Point mutations in a helical minibinder against an HPt domain

The surface that this binder covers is built mostly from helices. Leucine, methionine, valine and tyrosine side chains form a nonpolar patch, beside it lies a stretch of small residues, and charged groups line the rim. The target is an HPt domain-containing protein from Archangiaceae, and the sequence used may represent just one domain of it.

Target sequence: MQDDAAPALDMEHLSRLRELGDSGSSGALARMFHRYLDSIPPQLVRMREAVEKADTSRLAREAHDLAGSSAVYGLPRLRQCCLALEALAKNKTEDVPGTLMAEVERAFEEARPLVLAELPLEG

The binder has 64 residues and meets the target with two helices and the loop that joins them.

Starting binder: NRREEERRLRRRLRRLRALLSEFREIWRRWGRSSPARETLEEMMALVRRAIAALARRLEAVRRQ

All structures and all effects on binding described here come from computation, not from experiment. Each mutant is compared with the parent, meaning the best design obtained up to that point. Mutations always refer to the binder.

In the starting model, the first helix runs from the target's Glu19 and Asp22, past Arg16 and Leu17, to Ala71 and Val72. The loop lies near the target's His64 and Asp65, and the second helix returns across Tyr73, Met32 and Leu20.

The mutation L40I, in the second helix, is favored by the calculation. Both leucine and isoleucine rest against the target's Val72, so the partner stays the same and only the branching of the side chain differs. Elsewhere, binder Arg12 gains a hydrogen bond to the backbone of target Glu19, and binder Pro35 meets target Asp65. A small change in how the binder is seated may account for the benefit, although the contact at position 40 does not explain it. This mutant becomes the parent.

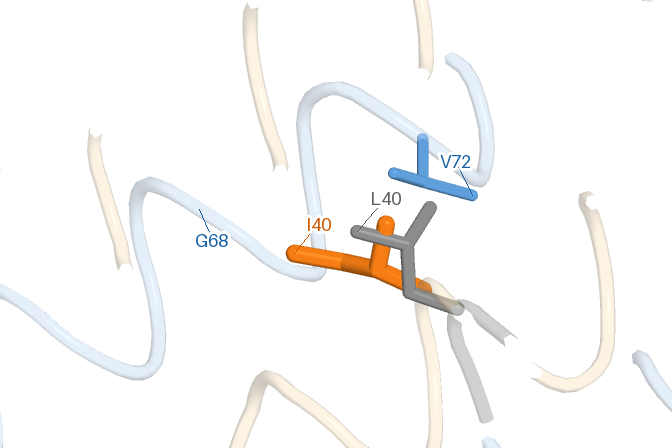
L40I beside target Gly68 and Val72, with the old side chain in gray, the new one in orange and the target's residues in blue. In every panel, a dashed line is a polar contact in that particular model; some don't hold up in repeat predictions, and the text doesn't count them.

With M43F, predicted affinity decreases. Met43, in the second helix, reaches into the nonpolar patch and touches the target's Leu17, Leu29, Met32, Val72 and Tyr73. Phenylalanine keeps all of these and adds Leu20. However, binder Leu16 and Ala50 both lose their hold on Leu20, and the backbone hydrogen bond made by binder Arg12 disappears. The rigid ring probably fits at its neighbors' expense, showing that extra contact for one residue need not benefit the whole interface.

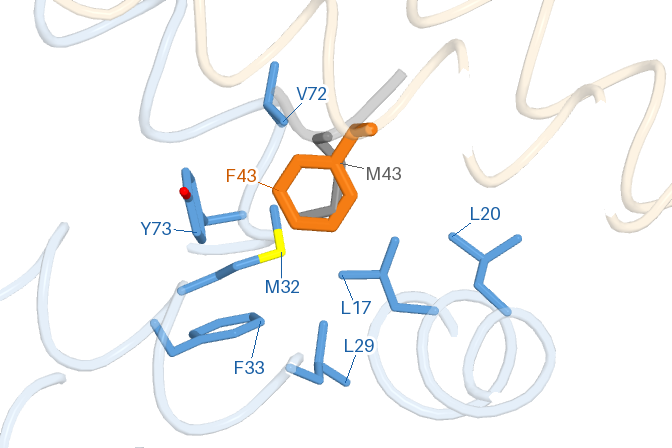
M43F among target Leu17, Leu20, Leu29, Met32, Val72 and Tyr73.

L19V, in the first helix, is predicted to be harmless. Leucine lies against the target's Arg16 and Leu17, while the shorter valine reaches only Arg16. Meanwhile, binder Arg15 settles against target Arg16, and binder Leu46 against target Ala28. Either these additions compensate or the lost contact matters little. With no advantage to the mutant, the parent keeps Leu19.

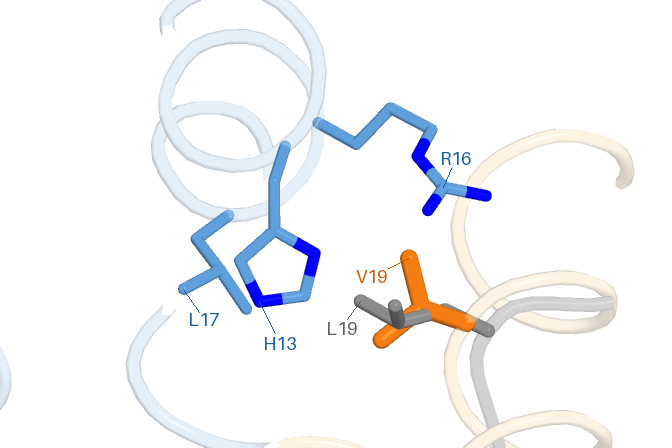
L19V with target His13, Arg16 and Leu17.

The modelled interface deteriorates with F23L. The ring of Phe23 extends from the first helix to span the target's His13, Leu17 and Val72, and leucine retains only Val72. Since both side chains are nonpolar, the likely issue is size and shape: a broad ring can bridge residues that lie too far apart for leucine to cover.

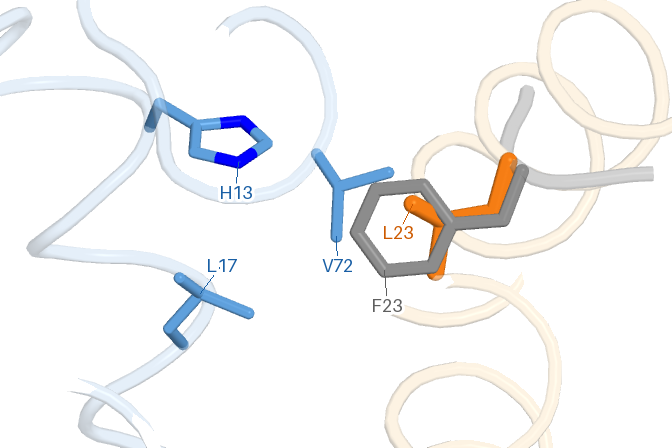
F23L with target His13, Leu17 and Val72.

R15Y is disfavored by the calculation. In the parent, Arg15 of the first helix forms a salt bridge with the target's Glu19. Tyrosine has no positive charge to offer and lies against target Arg16 instead. Binder Trp30 picks up a contact with target Ser69, but the new contacts apparently do not make up for the lost ion pair.

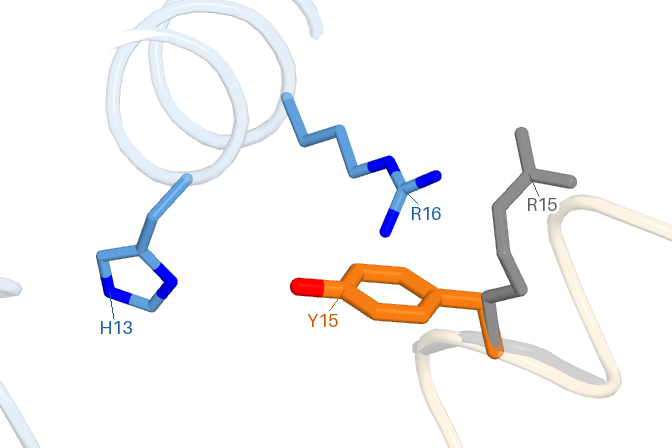
R15Y near target His13 and Arg16, with the old binder superimposed on the new pose.

A different substitution at position 43, M43I, is predicted to be harmful. Isoleucine still touches the target's Leu17, Met32 and Tyr73, but gives up Leu29 and Val72, while binder Trp30 gains a contact with target Asp65. Taken together with the phenylalanine mutant, this suggests that nonpolar character alone is insufficient here. Methionine is long, unbranched and flexible, and it seems to follow the contours of the patch better than either a ring or a shorter, branched chain.

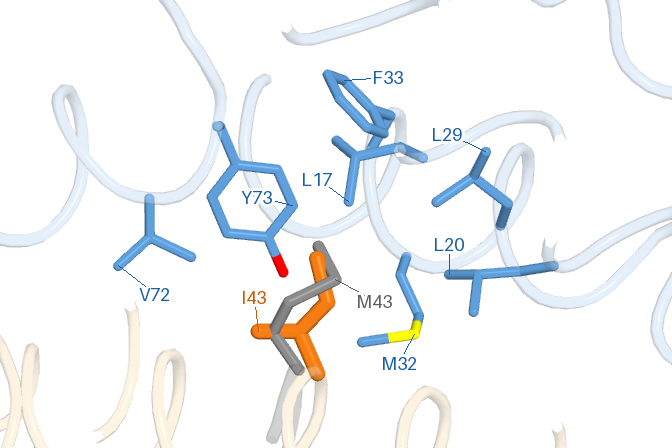
M43I among target Leu17, Leu20, Leu29, Met32, Val72 and Tyr73.

S21A leaves predicted affinity essentially unchanged. Neither serine nor alanine makes a persistent contact with the target from this position in the first helix. Binder Arg29 is no longer close to the like charge of target Arg79, but neither this nor alanine's general preference for helices yields an evident benefit. Ser21 stays.

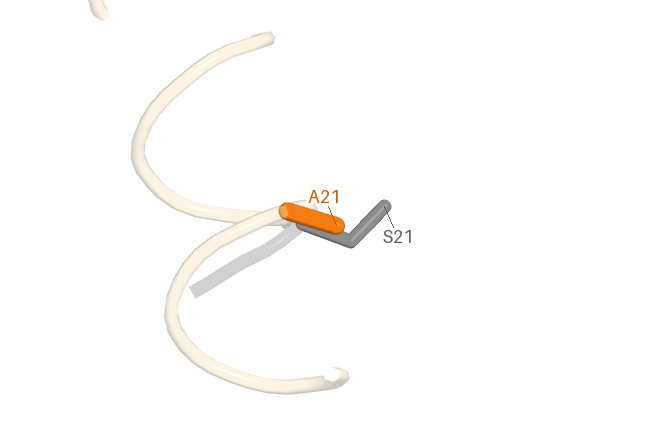
S21A, with no target residue near enough to be drawn.

Predicted affinity decreases with I26Q. Ile26, toward the end of the first helix, lies against the target's Ala71 and Val72, whereas glutamine keeps only Ala71. In the other helix, binder Leu46 leaves target Met32 and touches Ser25. The loss of nonpolar contact with Val72 is a plausible cause in this parent, though the shift at Leu46 may also contribute.

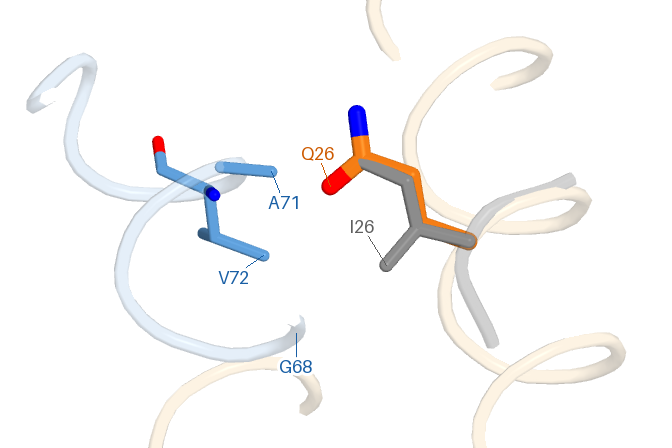
I26Q beside target Gly68, Ala71 and Val72.

The calculation disfavors R12Y. From the first helix, Arg12 donates a hydrogen bond to the backbone of the target's Glu19 and lies along Asp22, with which it forms a salt bridge. Tyrosine only grazes Glu19. The close approach of binder Arg29 to target Arg79 also disappears, without rescuing the mutant. As at position 15, a flexible cation appears to suit this acidic rim better than a neutral ring.

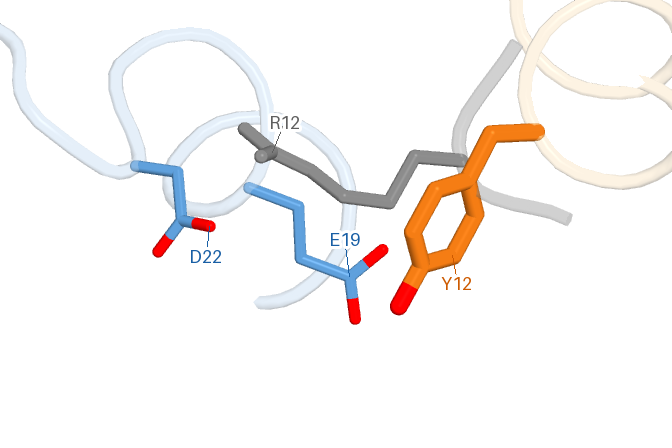
R12Y with target Glu19 and Asp22.

With the loop mutation W30H, the modelled interface improves. In the current parent, Trp30 forms a hydrogen bond to the backbone of the target's His64 and rests against His64, Ala67 and Gly68. Histidine preserves the hydrogen bond and the contact with His64 but gives up the other two. Nearby, binder Ile26 now reaches target Gly68 and binder Arg29 gains a backbone hydrogen bond with His64, while binder Pro35 leaves target Asp65. The smaller ring may let the end of the first helix settle more closely. The parent now carries L40I+W30H.

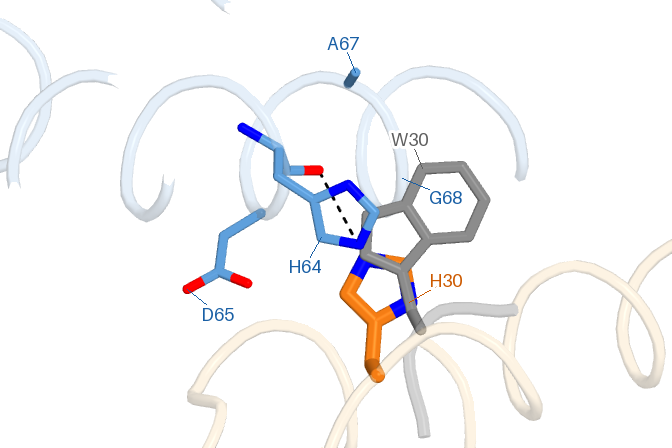
W30H with target His64, Asp65, Ala67 and Gly68.

I40K brings a large decrease in predicted affinity. Isoleucine covers the target's Val72, but lysine abandons it for Gly68 and Ser69. Binder Thr39 also loses its contact with target Tyr36, although binder His30 gains one with Gly68. The lysine forms no salt bridge, so the mutant probably pays twice, by losing a nonpolar contact and by bringing an unpaired charge into the interface.

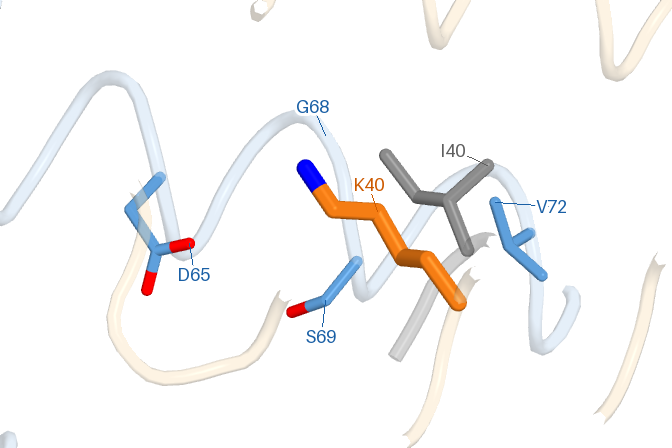
I40K with target Asp65, Gly68, Ser69 and Val72.

E22D is neutral in the calculation. Glu22, in the first helix, forms a salt bridge with the target's Arg16, and aspartate, shorter by one methylene group, scarcely reaches it. The ion pair thus seems to contribute little, as is common where water competes for both charges. Glu22 is retained.

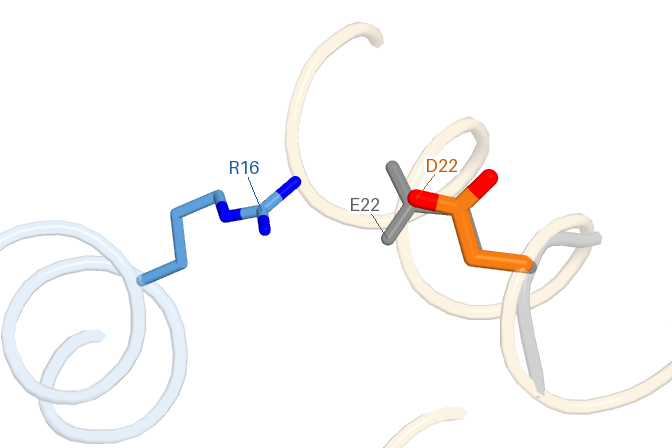
E22D opposite target Arg16.

The same shortening in the second helix, E42D, is predicted to be harmless. Glutamate lies against the target's Met32 and pairs with Arg35, while aspartate makes only marginal contact with either. A salt bridge seen in a model is therefore not necessarily one on which the design depends. The parent keeps Glu42.

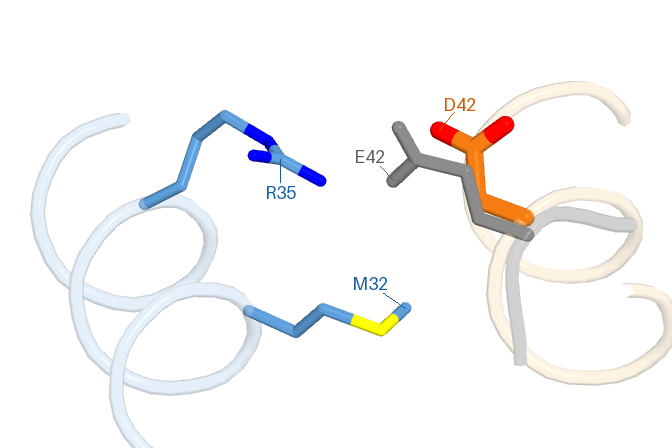
E42D with target Met32 and Arg35.

Introduced into the parent that carries His30, I26Q leaves predicted affinity about the same. Here isoleucine touches the target's Gly68 and Val72, and glutamine touches Ala71 and Val72. Unlike the earlier glutamine mutant, this one preserves the Val72 contact, which may explain why it is tolerated. The effect of a mutation can evidently differ between closely related parents. Ile26 remains in place.

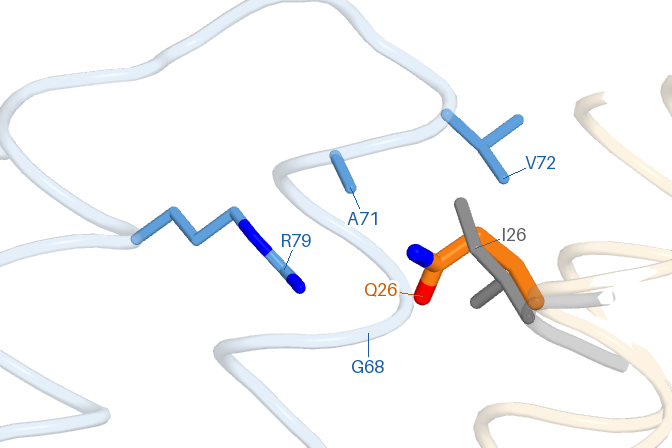
I26Q with target Gly68, Ala71, Val72 and Arg79.

R12K is neither favored nor disfavored by the calculation. In this parent, Arg12 makes its hydrogen bond to the backbone of the target's Glu19. Lysine trades that bond for contact with Glu19 and a salt bridge to Asp22. Since lysine is tolerated and tyrosine is not, the position appears to call for a long, positively charged side chain, with some freedom in how it engages the rim. Arg12 is kept.

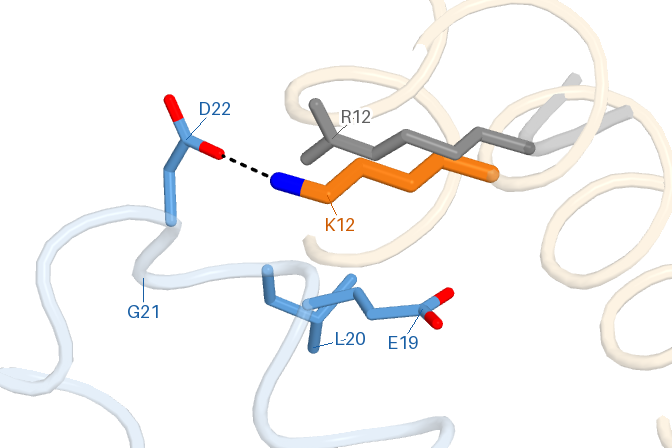
R12K with target Glu19, Leu20, Gly21 and Asp22.

With L46E, predicted affinity increases. Leu46, in the second helix, touches the target's Leu20, Leu29 and Met32, whereas glutamate keeps only Met32 and forms no salt bridge. Binder Leu16 also loses target Leu20, and binder Met43 loses target Leu29. These contacts do not explain the improvement. Glutamate might be better accommodated at a partly exposed edge of the patch, but that is conjecture. The mutation is carried forward.

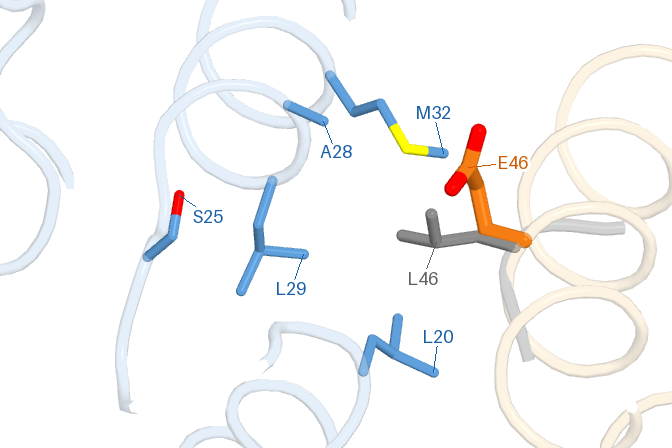
L46E with target Leu20, Ser25, Ala28, Leu29 and Met32.

The best design overall is L40I+W30H+L46E. The calculation favors it over the starting binder by a wide margin, and its interface is predicted with confidence.

Final binder: NRREEERRLRRRLRRLRALLSEFREIWRRHGRSSPARETIEEMMAEVRRAIAALARRLEAVRRQ

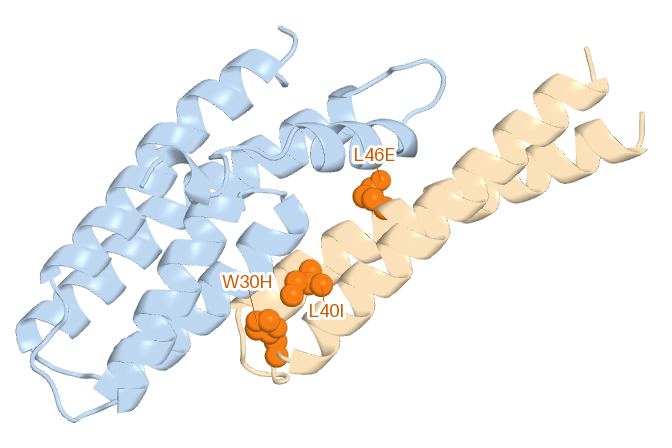
The whole final complex, with the target in pale blue, the binder in pale orange and the side chains that differ from the start as orange spheres.

For this target, the predictions favor a closely fitted nonpolar center. On the binder, this means an aromatic ring at position 23 to span the target's His13, Leu17 and Val72, a flexible methionine at 43 to reach Leu17, Met32, Val72 and Tyr73, and isoleucine at 40 against Val72. Isoleucine at 26 is the more dependable choice beside Val72, since glutamine is tolerated in only one of two parents. Binder Val47 and Ala50 cover target Leu20, but their importance is untested.

Around this center, the predictions favor positive side chains at binder positions 12 and 15, facing the target's acidic rim at Glu19 and Asp22. They prefer histidine to tryptophan at 30, beside target His64, and glutamate to leucine at 46. Positions 19, 21, 22 and 42 accept the conservative changes tried. The changes they advise against are tyrosine in place of either arginine at that rim, leucine at 23, a ring or a short branched chain at 43 and, above all, a charged lysine at 40.